# Shaping a nanobody against a Pseudomonas phosphopantetheinyl transferase

A tryptophan in a surface loop, with an aspartate beside it, marks the site studied here on a 4'-phosphopantetheinyl transferase superfamily protein from Pseudomonas. The binder is a nanobody (VHH). None of these designs has been made or assayed, so every structure and outcome is a prediction.

Target sequence: MKKEVQQLYKTIRVDDVTTLLIENIDPALDIESLEFRAQARGHDSEQLGSKRKTEHFAAREALSKLLKTIGRDKNLSYSWPSRTAPPRFDDLSMSVGHSDNLVIAGLTKGKNRLMGVDIEKELSPELAEFVKTRVLTVNDVWDEHTNREAFLTTVFSYKESFFKAVSSLLNFTHLRLDICSVVQLDENHFRLASLLDSIEVVIHGNGVLADDYIYTWVIVRAKDETR

Starting nanobody: QVQLVESGGGVVQAGGSLRLSCAASGSTSSIVIMAWYRQAPGNVRRLVAAIFVGSGNTNYEDSVRGRFTISRDNAENTVSLQMNSLKPEDTAIYYCNVIARIGDGPDARDSWGQGTQVTVSS

The two are predicted to dock like this:
């Protein structure tokens, strides 16, 4: 019995204005046709390599599905600021990510709400050690003895989601993973705090898929006044 | 909220031992992590050791692994740091830290002690 891997997906309703979609990248996805239609709307993807084009258009299709569910499919931009950064609107923030053959897409409605999402395969012991020594900081705390690789992967994924949430607002040109603090509280719960004075975390969460994948999502807002 | 009382700092010769203690009081039922940090002059405050209240698992900074032992007395909400084979580079102000949950979700609050000086003379 073959499982339907290319059509496996999960919709996660975080609240009444926020939804995630996680699905397999369709191996039959017609990248050429999708690229042609996006170019007709003014989107330029010619600088991307073949693998990156597949990831990009799979992310666009996942977002299209989410936007259709809220009657907002007209908001799919012709042009993205970057390969993996959908445009933001006054009342709508979107984010995408991928790991292997999975894509995650998310959206949140409302003003002053910025979203980031991320999906990661649980790190191998070697990659976990690299992430710990090169990426994580003294502001991050996790249980190194029980499910070390899973918890460290979750901490790392939170940093990716937080960066995605703030990057369009603060105009970062390079990945910054030292701008938030992630502390594991128990097996399923983490504290996420901004290290940027102008930004606060509104809500966030994490989950697991099919044994080996971990996802996170983060919503931030700009503070009304300097503190 | 949570109040912390630290004790046990002082001056010791290299190779010696000290034991730091920190007693937590107040709203202690929501504490999930107890830890020790240290700060040397001109440096940032850095984690030395942490203990998870639920699992009892511990984490250590690499430079103290095998020399320092963090432990917790569940009945008293006291965390201790046994410091053996002390080196001059262990000289710092040591801070007790606890992290307590706020409600059932991901929110938590840090509480910090005022610090205790540890000086290791050569």
């Amino acid at each position: 019995m073959k499982k339907e891997v290319q059509q496996l997906y999960k919709t996660i309703r975080v609240d009444d204005v926020t939804t995630l979609l996680i699905e397999n990248i369709d191996p039959a996805l017609d990248i050429e046709s999708l690229e042609f239609r996006a170019q007709a709307r003014g989107h330029d993807s010619e600088q991307l390599g073949s693998k990156r084009k597949t990831e990009h258009f799979a992310a666009r299709e996942a977002l299209s599905k989410l936007l259709k569910t809220i009657g907002r499919d007209k908001n799919l931009s012709y042009s993205w600021p970057s390969r993996t950064a959908p445009p933001r609107f006054d009342d709508l923030s979107m984010s995408v990510g991928h790991s292997d053959n999975l894509v995650i897409a998310g959206l949140t409605k409302g003003k002053n709400r910025l979203m980031g999402v991320d999906i990661e395969k649980e790190l191998s012991p070697e990659l976990a050690e690299f992430v710990k020594t090169r990426v994580l900081t003294v502001n991050d705390v996790w249980d190194e003895h029980t499910n070390r690789e899973a918890f460290l992967t979750t901490v790392f994924s939170y940093k990716e989601s937080f960066f995605k949430a703030v990057s369009s607002l603060l105009n970062f040109t390079h990945l910054r993973l030292d701008i938030c603090s992630v502390v594991q509280l128990d097996e399923n719960h983490f504290r996420l705090a901004s290290l940027l004075d102008s930004i606060e975390v509104v809500i966030h969460g994490n989950g697991v898929l099919a044994d080996d994948y971990i996802y996170t999502w983060v919503i931030v807002r700009a503070k009304d006044e300097t503190r | 909220q949570v109040q912390l009382v630290e004790s046990g700092g002082g001056v010791v010769q290299a190779g010696g031992s000290l034991r730091l203690s920190c007693a937590a009081s107040g709203s202690t039922s929501s504490i999930v992590i107890m830890a020790w940090y240290r700060q040397a002059p001109g440096n940032v405050r850095r984690l030395v050791a942490a203990i998870f209240v639920g699992s009892g698992n511990t984490n250590y900074e690499d430079s103290v692994r095998g020399r320092f032992t963090i432990s917790r007395d569940n009945a008293e909400n006291t965390v201790s740091l046994q410091m053996n084979s002390l080196k001059p580079e262990d000289t710092a102000i040591y801070y007790c830290n606890v992290i307590a949950r706020i409600g059932d979700g991901p929110d938590a609050r840090d509480s910090w002690g005022q610090g205790t000086q540890v000086t290791v003379s050569s």

Numbering runs sequentially along each chain and follows no antibody scheme. Residues numbered up to 122 here are the binder's, and higher numbers are the target's.

In the starting model, the binder's CDR2 loop lies along target W142 to T146. Its CDR3 loop covers target V183 and L185 and forms salt bridges with D186 and R191.

## Step 1

Problem: Binder N57 in CDR2 hydrogen-bonds to target D143 and T146 and rests against H145, while D107 in CDR3 grazes target L185. How does N57Y+D107A compare with the starting design?

Solution: It ranks worse, and the start is kept. The variant cannot be placed reliably, so its contacts are unknown. A bulky tyrosine may fit poorly into asparagine's polar niche, though either mutation could be responsible.

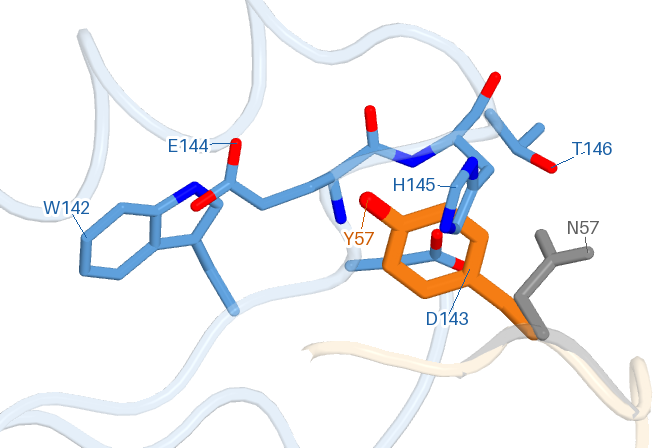
N57Y is overlaid on the earlier pose near target D143, H145 and T146, with the old side chain gray, the new one orange and target residues blue. The close-ups each come from a single predicted structure, whose polar contacts are dashed; some don't hold up in repeat predictions, and the text doesn't count them.

## Step 2

Problem: Binder F52 in CDR2 lies against target W142 and D143, and D107 only brushes L185. What does F52T+D107A do?

Solution: The pair is predicted to be strongly deleterious and is dropped. No dependable pose emerges. Threonine probably cannot cover the surface that the aromatic ring does, although D107A may contribute.

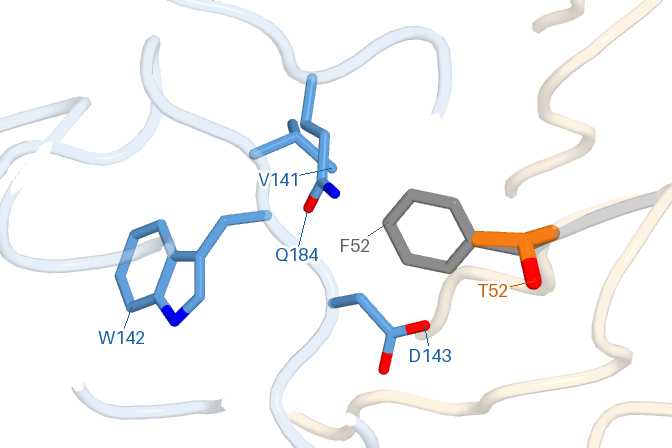
F52T is overlaid on the earlier pose beside target W142 and D143.

## Step 3

Problem: F52N+N57R+D107P replaces the ring on target W142, the amide bonded to D143 and T146, and the aspartate near L185. How does it fare?

Solution: It ranks far worse, leaving the start in place. Arginine could in principle pair with target D143, but the model offers no trustworthy pose to show this. Losing the ring or stiffening CDR3 with proline may be costly.

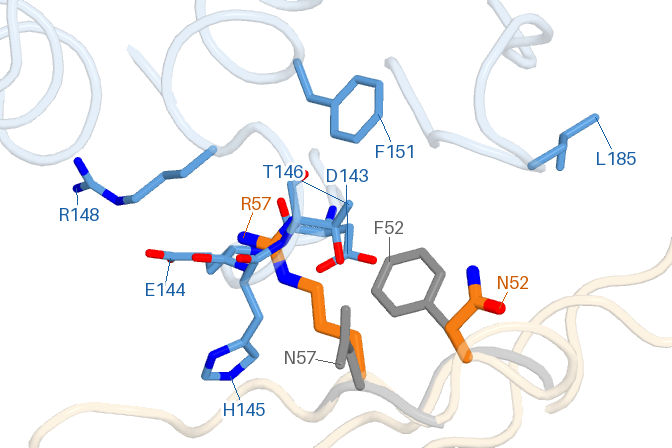
N57R and F52N are overlaid on the earlier pose near target D143, H145 and L185.

## Step 4

Problem: In CDR2, N57 bonds to target D143 and T146, and N59 to the backbone of W142 and E144. D104 in CDR3 skims target H189. What follows from N57Y+N59S+D104G?

Solution: The variant underperforms in silico and is set aside. Its placement is uncertain, but replacing both asparagines plausibly disrupts hydrogen bonding along the target loop.

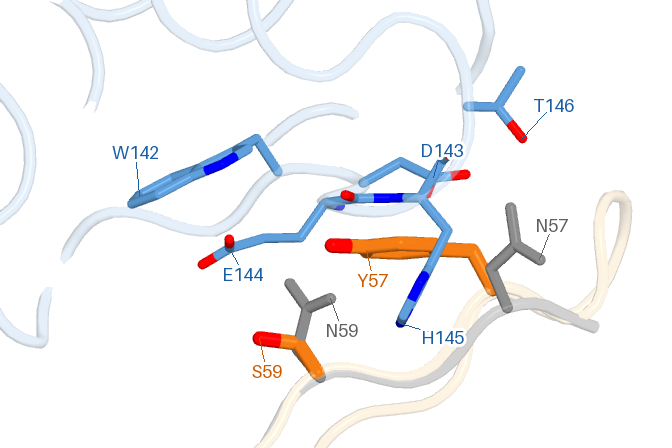
N57Y and N59S are overlaid on the earlier pose along target W142 to T146.

## Step 5

Problem: Binder F52 contacts target W142 and D143, and A108 in CDR3 sits against target L185 and R191. Where does F52L+A108T rank?

Solution: It ranks worse, so the start remains the best design so far. There is no reliable pose to inspect. Leucine may be a poor substitute for a flat ring, or branched threonine may crowd alanine's place.

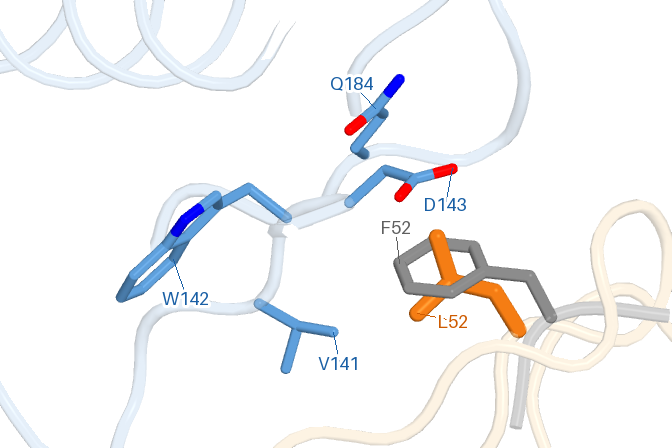
F52L is shown with target V141, W142, D143 and Q184.

## Step 6

Problem: F52Y+P106G alters the ring on target W142 and D143 and a CDR3 proline resting on target H204. What is the expected effect?

Solution: The pair is predicted to be beneficial and is carried forward. Y52 keeps the ring's contacts, adds target V141 and hydrogen-bonds to the backbone of D143 and Q184. G106 makes only glancing contact. Elsewhere, framework L47 meets target V141, while T58 loses its backbone bond to H145. The tyrosine hydroxyl likely helps by anchoring the ring, though the two mutations are not tested apart.

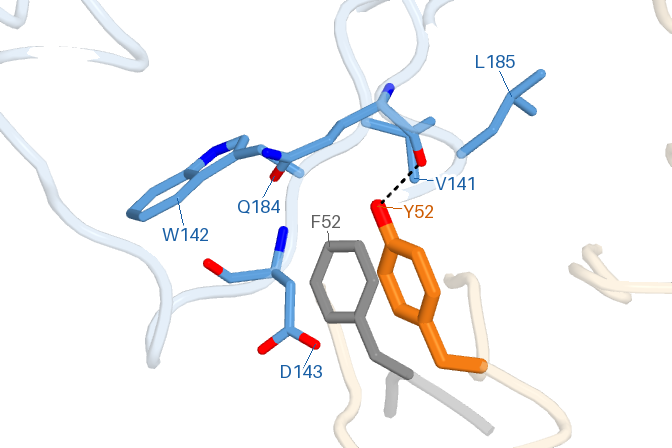
F52Y is shown among target V141, W142, D143 and Q184.

## Step 7

Problem: Binder Y52 bonds to the target backbone at D143 and Q184, S55 in CDR2 bonds to D143, and A100 in CDR3 has no consistent partner. How does Y52F+S55R+A100V compare?

Solution: It is computed to be highly unfavorable and is discarded. F52 retains the packing without the backbone bonds, and V100 makes no lasting contact. R55 forms a salt bridge with target D143 and leans on H145, while N57 loses contacts with both. The long arginine may disturb its neighbor, so a new salt bridge need not bring a net gain.

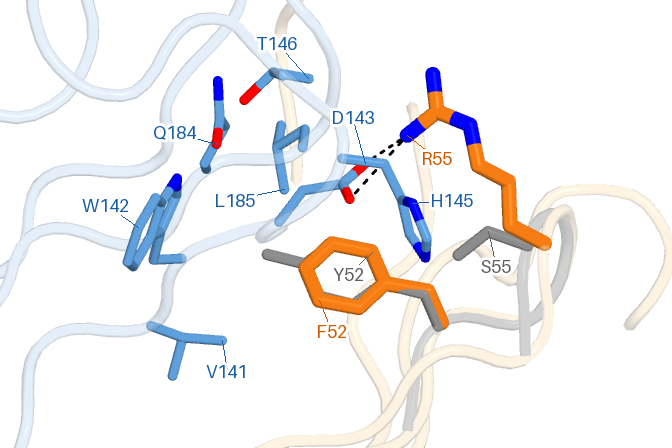
Y52F and S55R are shown near target D143, H145 and Q184.

## Step 8

Problem: In CDR1, V32 lightly touches target L185, and I33 grazes V183, Q184 and L185. G106 in CDR3 skims target L185, H189 and F190. What does V32A+I33F+G106A do?

Solution: It ranks far better and becomes the best design so far. F33 presses against target V141 and V183, while A32 and A106 remain marginal. Framework Y37 gains hydrogen bonds to target S181 and R191 and contact with L195, although N57 and N59 each lose a hydrogen bond. The larger ring plausibly fills a hydrophobic gap between the target's loop and strand, but credit belongs to the three mutations together.

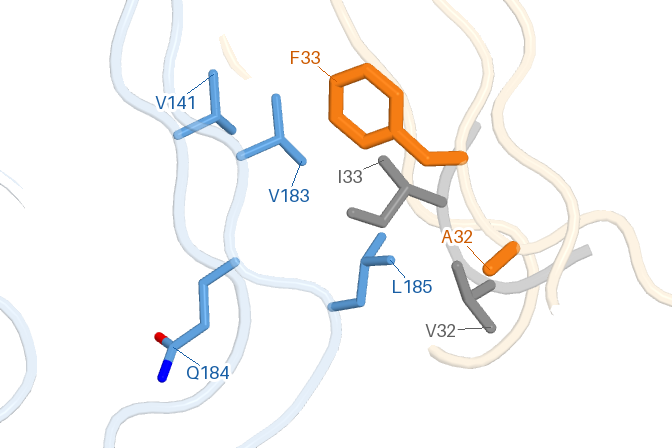
I33F and V32A are shown with target V141, V183 and L185.

## Step 9

Problem: Binder Y52 now bonds to the backbone of target V141, D143 and Q184, and A108 just reaches L185. How does Y52F+A108P fare?

Solution: The change is predicted to be roughly neutral and is not adopted. F52 loses the hydrogen bonds but keeps its packing and adds target V183, while P108 settles against L185 and F190. Extra nonpolar contact may offset the missing hydroxyl, or the hydroxyl may matter less than the ring.

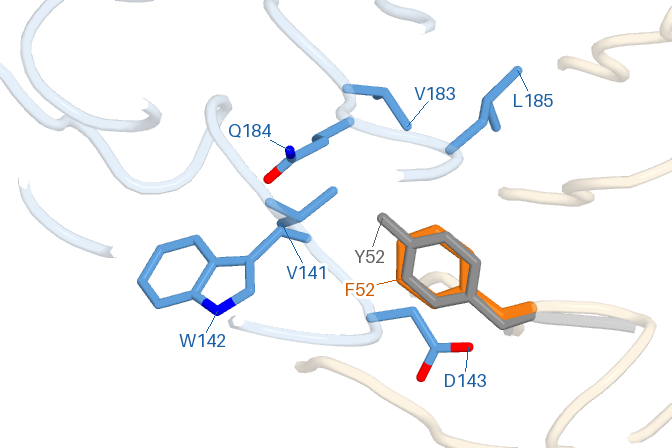
Y52F is shown beside target V141, W142, D143 and V183.

## Step 10

Problem: Binder F33 covers target V141 and V183, N57 bonds to D143, and G105 in CDR3 brushes H189. What comes of F33V+N57R+G105Y?

Solution: It underperforms by a wide margin in silico and is dropped. The pose shifts: V33 meets target V183 and L185 but misses V141, R57 forms a salt bridge with D143, and Y105 reaches G205 and W217. Framework hydrogen bonds to target R191 and D197 vanish, suggesting that the new contacts come at the expense of overall fit.

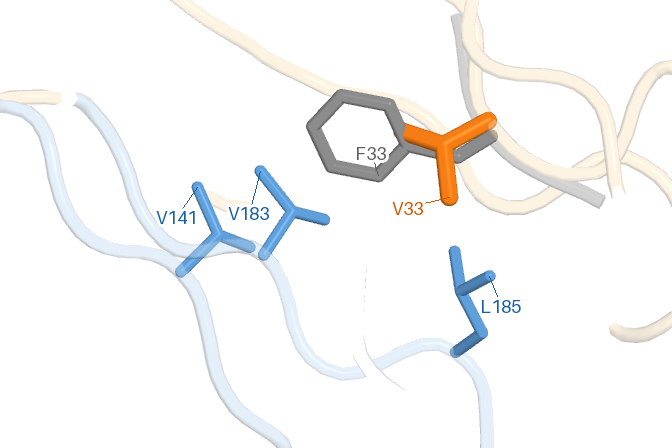
F33V is shown with target V141, V183 and L185.

## Step 11

Problem: F33L+Y52R exchanges the ring on target V141 and V183 and the ring lying along V141 to D143. Where does it rank?

Solution: It ranks far worse and is not kept. L33 rests on target L185 instead of the valines. R52 pairs with target D143 and bonds to the Q184 backbone but leaves V141 and W142, and Y37 loses its hold on S181, R191 and L195. Charge pairing apparently cannot make up for this much lost packing.

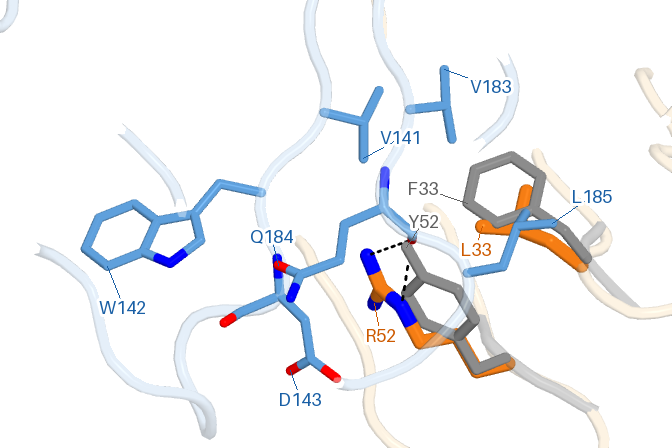
Y52R and F33L are shown near target W142, D143 and V183, with the old binder overlaid on the new pose.

## Step 12

Problem: Binder S55 hydrogen-bonds to target D143, and I99 in CDR3 nestles against V183, L185 and R191. What is the effect of S55V+I99V?

Solution: The mutations are predicted to be strongly deleterious, and neither is retained. V55 has no hydroxyl to offer target D143, and the shorter V99 no longer reaches V183. Framework R45 also comes near the like-charged target K223. Any of these changes could contribute.

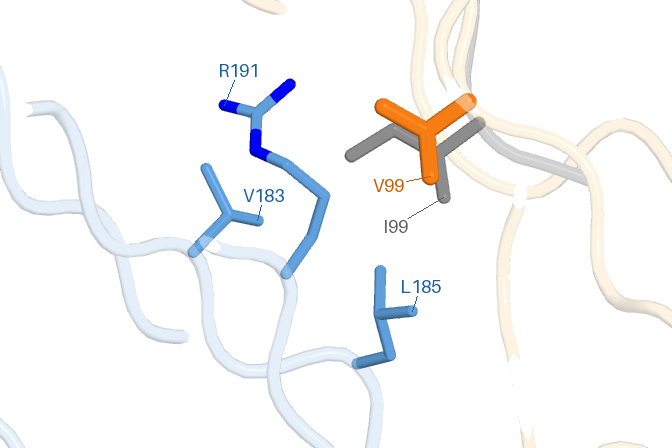
I99V is shown with target V183, L185 and R191.

## Step 13

Problem: Binder F33 sits on target V141 and V183, Y52 lies along V141 to D143, and A106 grazes H189. How does F33V+Y52R+A106P compare?

Solution: It is computed to be very unfavorable, so the best design so far stands. V33 holds only target V183, and R52 and P106 make faint contact at most. The bonds from S55 to target D143 and from Q39 to D197 disappear. Removing both rings again seems to loosen the wider interface.

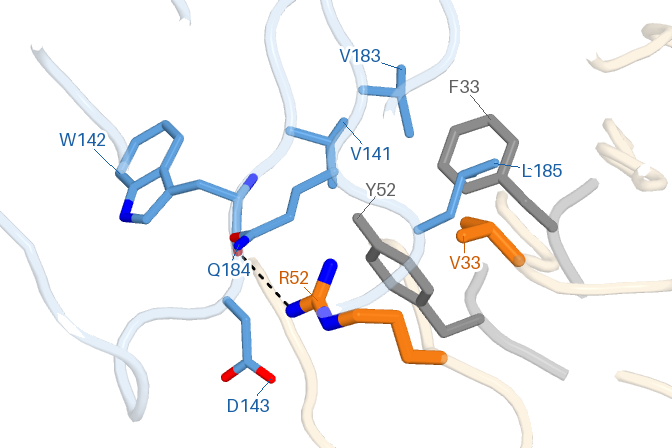
Y52R and F33V are shown near target V141, W142, D143 and V183.

## Step 14

Problem: F33Y+Y52W+G105D changes the ring on target V141 and V183, the ring along V141 to D143, and the glycine skimming H189. What happens?

Solution: The variant ranks far worse and is set aside. Y33 and W52 keep the old packing partners, and W52 adds target L185, but only its backbone bond to Q184 survives. D105 stays peripheral. The pose shifts and Y37 loses target S181, R191 and L195, perhaps because the larger side chains push the framework out of position.

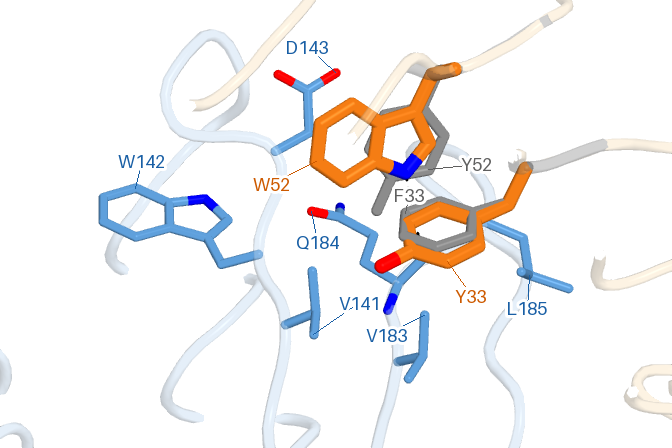
Y52W and F33Y are shown near target V141, W142 and V183, with the old binder overlaid on the new pose.

## What this target wants

The best design overall comes from step 8. It carries V32A+I33F+F52Y+P106A, ranks far better than the start and has a confidently predicted interface.

Final sequence: QVQLVESGGGVVQAGGSLRLSCAASGSTSSIAFMAWYRQAPGNVRRLVAAIYVGSGNTNYEDSVRGRFTISRDNAENTVSLQMNSLKPEDTAIYYCNVIARIGDGADARDSWGQGTQVTVSS

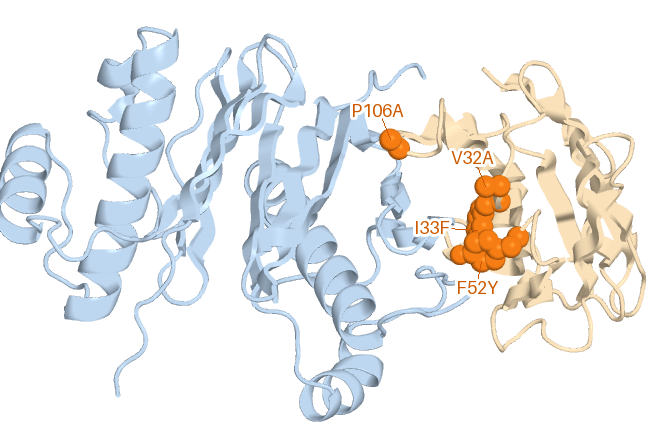
The final complex is shown with the target pale blue, the binder pale orange and side chains that differ from the start as orange spheres.

The predictions favor two moderately sized aromatic side chains: phenylalanine at binder position 33, over target V141 and V183, and tyrosine at 52, against W142 and bonded to the nearby backbone. Phenylalanine at 52 performs comparably when paired with P108.

Around these rings, they favor the short polar S55 and N57 facing target D143, hydrophobic I99 on V183 and L185, and R101 and D110 pairing with target D186 and R191. Framework Y37, Q39 and L47 extend the modelled interface.

Since mutations always come in groups, the warnings are inferences. The predictions disfavor variants that remove or enlarge the two rings, put arginine at 52, 55 or 57 beside target D143, place tyrosine at 57, or shorten I99 while removing the S55 hydroxyl.